User: The target is a ribbon-helix-helix protein CopG domain-containing protein.

Target sequence: MLNKSQSISVRLSAEDYDYLMHIEQNGAVTQSEKVRELIRMTREQIGTQSFTRAYLCASDAVAPYRALSKDIPDTRSDIVDGILDFIDEAAAAVQATEKNDQFVSQLEQRLLPVSENLLARLLPSFLQSQTAQLANAENITPRAERIRHLIAQLQTPIRKE

Starting binder: MDRDDLREFIERFEELGARAVQSKDGDAREELFRFVKRYYRKFRDDDGDERNRDLIELLFRLFAAFLRYAGLDDDELFRDFFR

Computed backbone of the complex, before any changes:
């Protein structure tokens, strides 16, 4: 957050002024609070619409390949399914995030739960869980060994005296 | 579900989703939850049409993705819905 605030002065029609003064959401009382709340509400509305439409657009582009995955029996892959779902979700998050000085920080915040979900979808395959489904299980074995090593290396305890 | 029904669902979903993000109390979030739950229950029990099933799966994925985007994916109300 910037440490400096800015002020503006505007003239409103009687109709617009009356609308502003009826804003009470989130405990807004003063005129300044009501203006900030209106701006926040507008940004959330725009963000929600942008996310939803970008998600549907990405999903439409992915749909033919998702359909192929369903039509070929016994070849389902948790890797493929997880990545196709991630593509839709990540594209939507990128497109819905405001392009300003906060872009990377906001996008990181929004992508953390997306990345967590992706890991939850992919790790069973790389850790060779019996519940994981792969089209060809032999393909994962050398990758699984490298991933297990990486996890073990990163989880080495900090040594104390 | 036809094209007009899908467009109507999306418009209502966008409206309710925005309210759920904007509100500090739980009323708007409960309204979104009830809206999506009504559609999920209606279509879970009627799976005779593959196209309808694919559409339901899309809408379910959209809802889950929106919850993660909006920071609502760990909300107790929504977690219980998906159990």
């Amino acid at each position: 957050m910037l440490n400096k605030s800015q002020s503006i002065s505007v003239r409103l029609s009687a109709e617009d002024y009356d609308y502003l003064m009826h804003i009470e959401q989130n405990g807004a009382v003063t005129q300044s609070e009501k203006v900030r709340e209106l701006i926040r509400m507008t940004r959330e509305q725009i963000g929600t619409q942008s996310f939803t439409r970008a998600y549907l657009c990405a999903s439409d582009a992915v749909a033919p390949y998702r359909a192929l995955s369903k039509d070929i029996p016994d070849t389902r892959s948790d890797i493929v399914d997880g990545i196709l779902d991630f593509i839709d979700e990540a594209a939507a998050a990128v497109q819905a995030t405001e392009k300003n000085d906060q872009f990377v920080s906001q996008l990181e915040q929004r992508l953390l739960p997306v990345s967590e979900n992706l890991l939850a979808r992919l790790l069973p395959s790389f850790l060779q869980s019996q519940t994981a489904q792969l089209a060809n299980a032999e393909n994962i074995t050398p990758r699984a060994e490298r991933i297990r090593h990486l996890i073990a290396q990163l989880q080495t305890p900090i040594r104390k005296e | 579900m036809d094209r007009d029904d899908l467009r109507e669902f999306i418009e209502r979903f966008e409206e309710l989703g925005a309210r759920a993000v904007q509100s500090k109390d739980g009323d708007a979030r409960e309204e979104l939850f009830r809206f999506v739950k009504r559609y999920y229950r209606k279509f879970r029990d009627d799976d005779g049409d593959e196209r309808n099933r694919d559409l339901i799966e899309l809408l379910f994925r959209l809802f889950a993705a929106f919850l993660r985007y909006a920071g609502l994916d760990d909300d107790e109300l929504f977690r219980d819905f998906f159990r």

Model: Every structure and binding effect discussed here is a computational prediction, not a measurement.

User: Do E14S and L62N give this binder better affinity?

Model: No, predicted affinity is far poorer, so the starting design stays. Binder position 14 loses its salt bridge to target R53, and both substituted positions lose contact with target T52. Polar asparagine probably makes a poor replacement for leucine's hydrophobic packing.

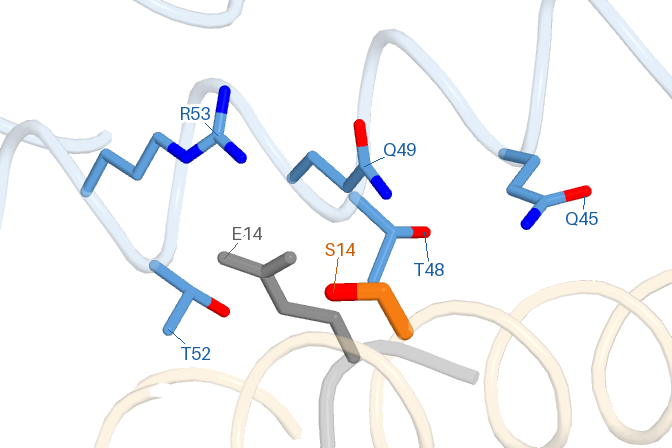
E14S, old side chain gray and new orange, with target Q49, T52 and R53 in blue. Dashes in these pictures mark polar contacts in a single prediction; a bond that most other predictions lack is treated as absent in the text.

User: G17Y with Y69L: good idea or bad idea for binding?

Model: Bad idea; modelled binding drops. Binder Y17, like the glycine, only grazes target T48. Leucine at 69 keeps target F51 but loses A96 and the hydrogen bond to R110, perhaps because it lacks tyrosine's reach.

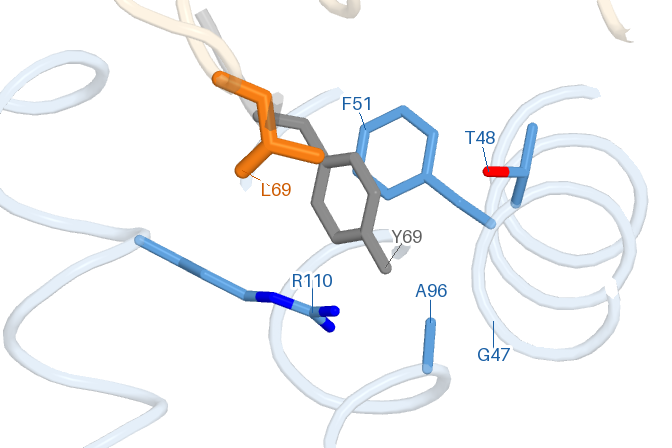
Y69L beside target F51, A96 and R110.

User: Do L6F and E14I weaken binding?

Model: No, they are predicted to strengthen it, making this candidate the best design so far. Binder F6 reaches target L56, where leucine had no lasting contact. Isoleucine at 14 gives up the bridge to target R53 but adds T48 to Q49 and T52. Extra nonpolar packing plausibly helps, though neither substitution can be credited alone.

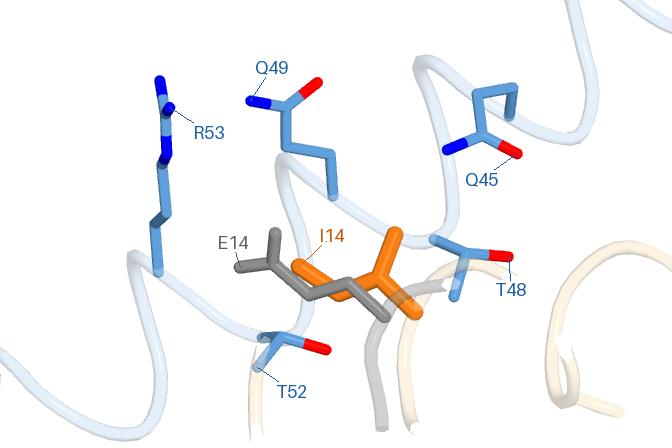
E14I with target T48, Q49, T52 and R53.

User: Do I14Y and Y69W make it a weaker binder?

Model: Yes, weaker in the predictions. Binder position 14 loses target T48. Tryptophan at 69 still meets target F51, A96 and R110, but loses A93. The larger side chains may fit these sites less snugly.

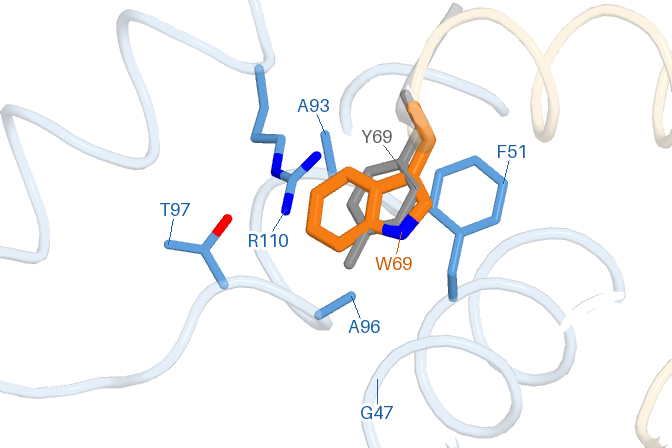
Y69W among target F51, A93, A96 and R110.

User: Would swapping the best design so far for the A18S, D54N candidate improve our hit?

Model: No, it is computed to be a lateral change and is not kept. Binder S18 gains hydrogen bonds to target Q45 and T48 but leaves E44. Binder N54 replaces a salt bridge to target K70 with a hydrogen bond. Gains and losses may cancel.

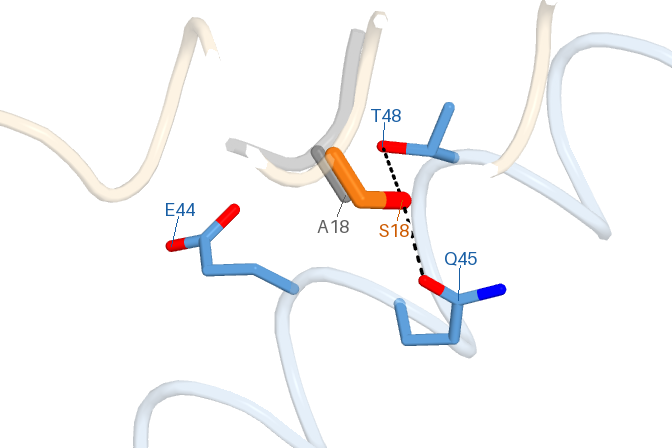
A18S near target E44, Q45 and T48.

User: Do F13E and G17D sacrifice binding strength?

Model: Yes, the predicted loss is large, with no reliable bound arrangement. The original residues only brush target T52 and T48, so lost contacts explain little. Burying two carboxylates near the interface could be costly.

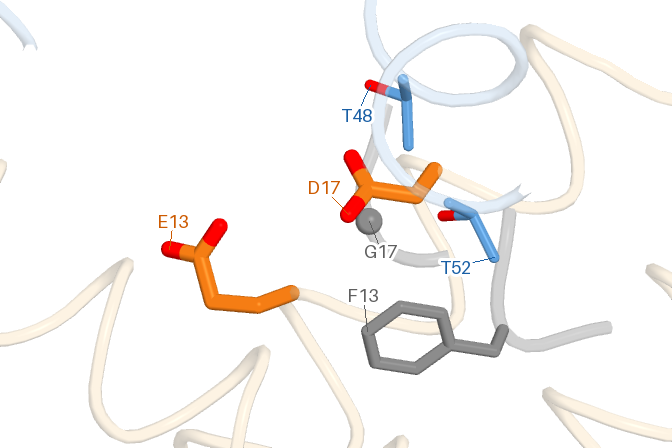
G17D and F13E, overlaid on the earlier design's pose, with target T48 and T52.

User: Do R68S and Y69M give better affinity than the best design so far has?

Model: No, poorer affinity is expected. Serine at 68 hydrogen-bonds to target N117 but forfeits arginine's salt bridge to E89 and packing against P113. Methionine at 69 loses target A93 and A96. Both seem to cover this patch less fully.

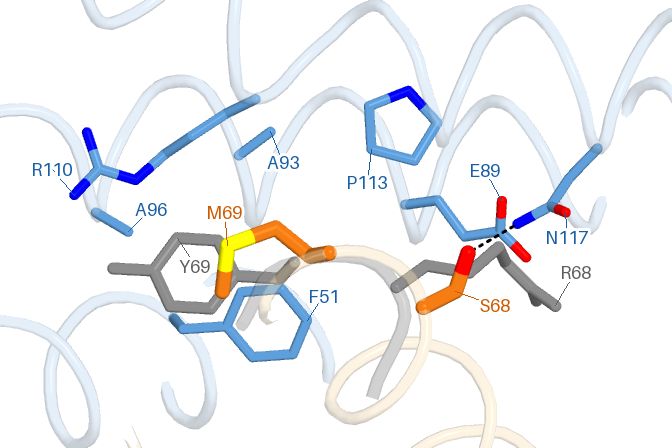
Y69M and R68S with target F51, E89, R110 and N117.

User: Are A18N and K24Y a good or bad idea for binding?

Model: A bad idea; computed binding falls. Binder N18 retains target Q45 but loses E44, while binder Y24 rests against target N26 as lysine did. Other contacts along the binder's first helix disappear, suggesting that it sits less well.

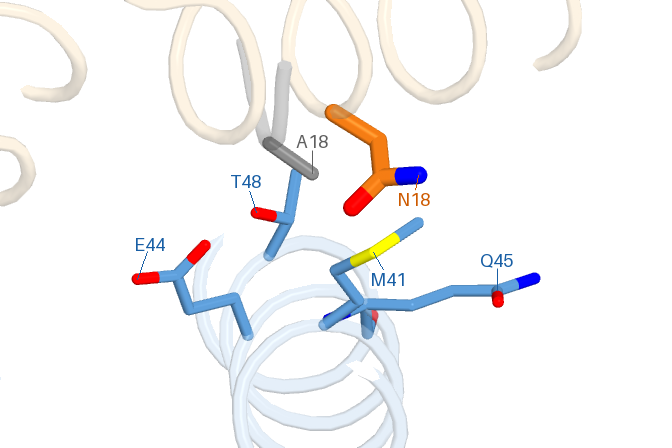
A18N beside target M41, E44, Q45 and T48.

User: Does pairing I10V with R61L weaken binding?

Model: No, predicted binding looks unaffected, and neither is carried forward. Valine keeps target L56 but loses T52. Leucine removes a positive charge near target R66 and touches D85, which may compensate. Binder Y69 also loses its hydrogen bond to target R110 while gaining one to G47's backbone, so the R110 bond appears dispensable.

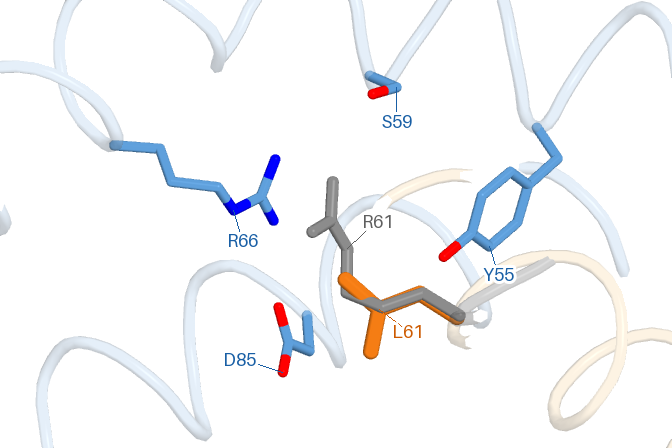
R61L with target Y55, S59, R66 and D85.

User: Do E57D and F66H make this a weaker binder?

Model: Yes, far weaker by prediction, and its placement is uncertain. Binder E57 had paired with target K70, and binder F66 lay against target T48 and F51. Aspartate shortens the acid's reach, while polar histidine probably suits F51 less than phenylalanine does.

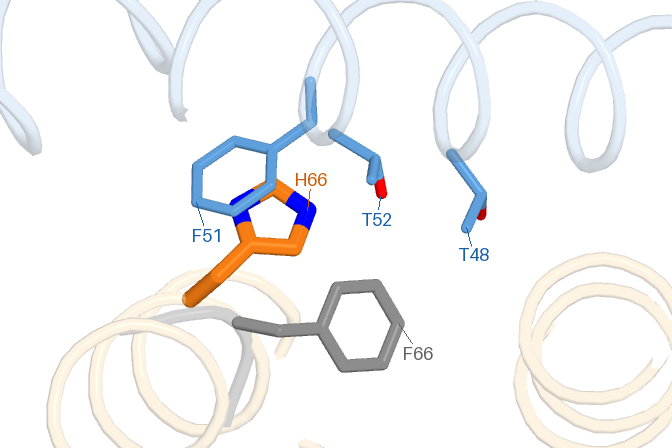
F66H, superimposed on the earlier design's pose, with target T48, F51 and T52.

User: Would switching to the L62V, A65V candidate improve our hit?

Model: No, it is a large predicted setback, with no dependable pose. Binder L62 had contacted target T52 and Y55, and binder A65 nestled against target F51, Y55 and E89. Valine may be too short at 62 and too bulky at 65, and it favors helices less than either original.

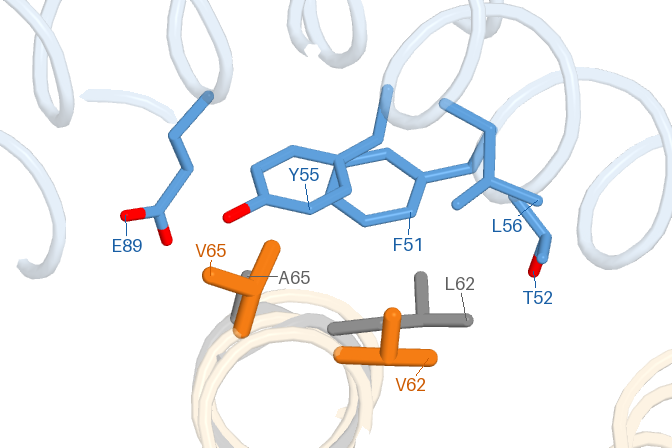
A65V and L62V near target F51, T52, Y55 and E89.

User: Is binding strength sacrificed with R68E and D73V?

Model: Yes, modelled strength falls sharply. Binder E68 keeps target P113 but loses N117 and the E89 salt bridge, plausibly because the two acids repel. Position 73, in a binder loop, has little target contact either way.

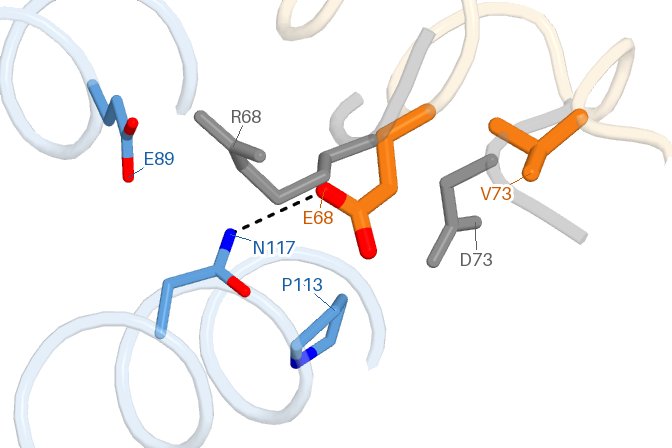
R68E and D73V with target E89, P113 and N117.

User: Does affinity improve with L58A and A65I?

Model: No, predicted affinity is much poorer, and no trustworthy complex emerges. Alanine trims the leucine that met target L56, while isoleucine adds branched bulk facing target F51, Y55 and E89. Lost packing and crowding could both contribute.

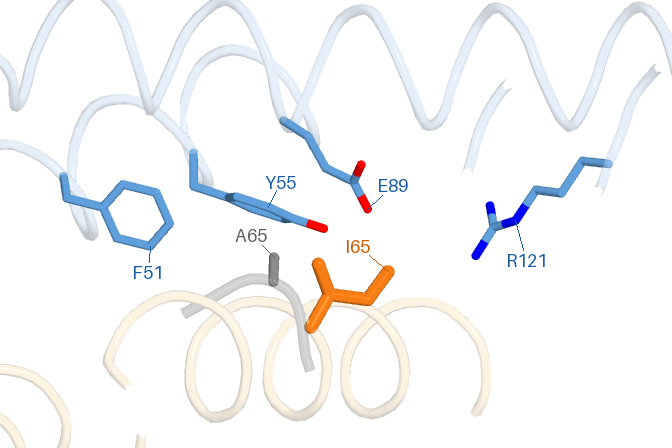
A65I beside target F51, Y55, E89 and R121.

User: Q22A plus F60V: good idea or bad idea?

Model: Good idea; predicted affinity rises, and this becomes the best design so far. Alanine at 22 sheds glutamine's contacts with target M41 and E44, while its backbone keeps a hydrogen bond to R40 and adds one to N26. Binder position 60 has no persistent target contact before or after. The helix end may settle more easily, but the contacts do not clearly explain the gain.

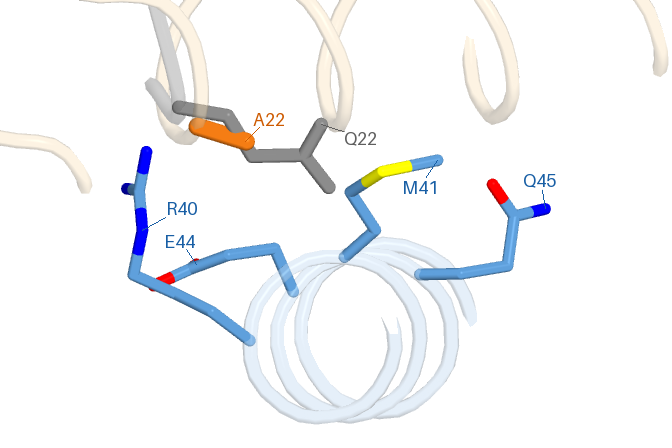
Q22A with target R40, M41, E44 and Q45.

User: Do F66V and Y69L weaken binding?

Model: Yes, greatly, according to the predictions. Binder V66 loses target T48 and F51 and only skims T52. Binder L69 touches target T48 and F51 but loses A96 and R110. The smaller side chains probably cannot fill the space the two rings occupied.

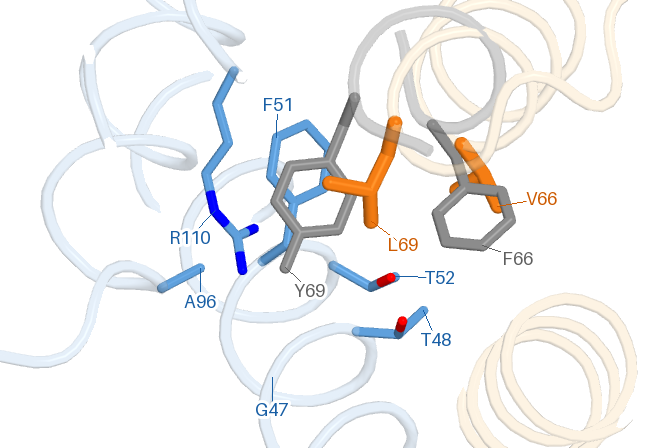
Y69L and F66V among target T48, F51, A96 and R110.

User: Is the binder weaker with A65R and Y69I?

Model: Yes, it is expected to be much weaker, with no convincing docked position. Arginine likely crowds alanine's site, despite the opposite charge of target E89. Isoleucine also removes the ring that lay against target F51, A96 and R110.

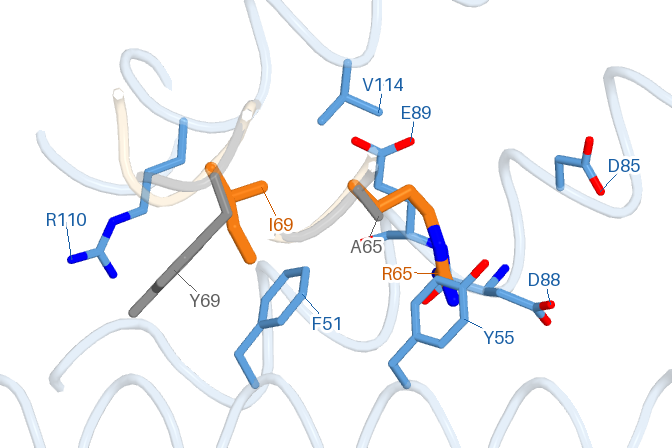
A65R and Y69I, placed on the earlier design's pose, with target F51, Y55, E89 and R110.

User: Would the A18P, L58S candidate improve on the best design so far?

Model: No, it is a major computed setback. Binder P18 trades target E44 for T48 and Q49, and binder S58 loses target L56. Proline may distort the first helix, while serine offers little hydrophobic surface.

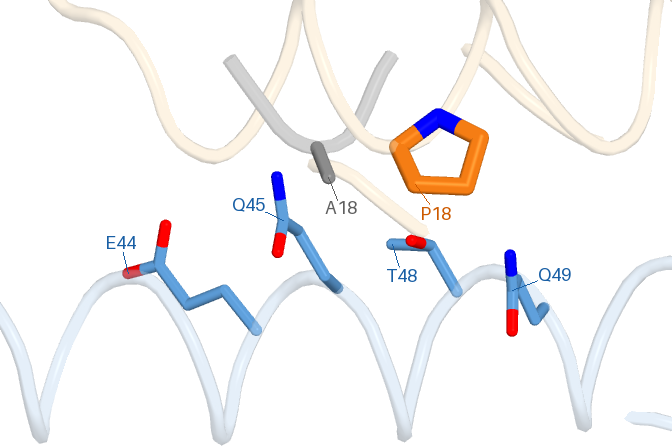
A18P near target E44, Q45, T48 and Q49.

User: Which design is best overall?

Model: The one carrying L6F, E14I, Q22A and F60V. It is predicted to bind better than the start, with a confidently modelled interface.

Final binder: MDRDDFREFIERFIELGARAVASKDGDAREELFRFVKRYYRKFRDDDGDERNRDLIELLVRLFAAFLRYAGLDDDELFRDFFR

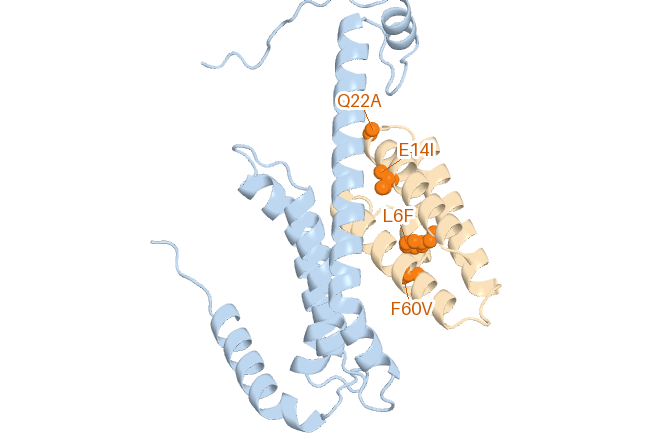
The final complex, with the target pale blue, the binder pale orange and the substituted side chains as orange spheres.

User: What does this target want from a binder?

Model: The predictions favor a nonpolar face built from two helices. On the binder's first helix, F6, I10 and I14 cover target L56, T52, Q49 and T48. Small residues suit positions 18 and 22, with the backbone at 22 bonding to target N26 and R40.

On the third helix, they favor leucines at 58 and 62 against target L56, T52 and Y55, and a small A65 with aromatic F66 and Y69 around target F51. Complementary charges flank this face: binder R68 pairs with target E89, and binder D54 and E57 with target K70.

Candidates fare worse in the predictions with bulk at 65, smaller or polar residues at 58, 62 or 66, replacements for R68 or Y69, acids at 13 and 17, or proline at 18. Since the substitutions all come in pairs, each single-position preference remains an inference.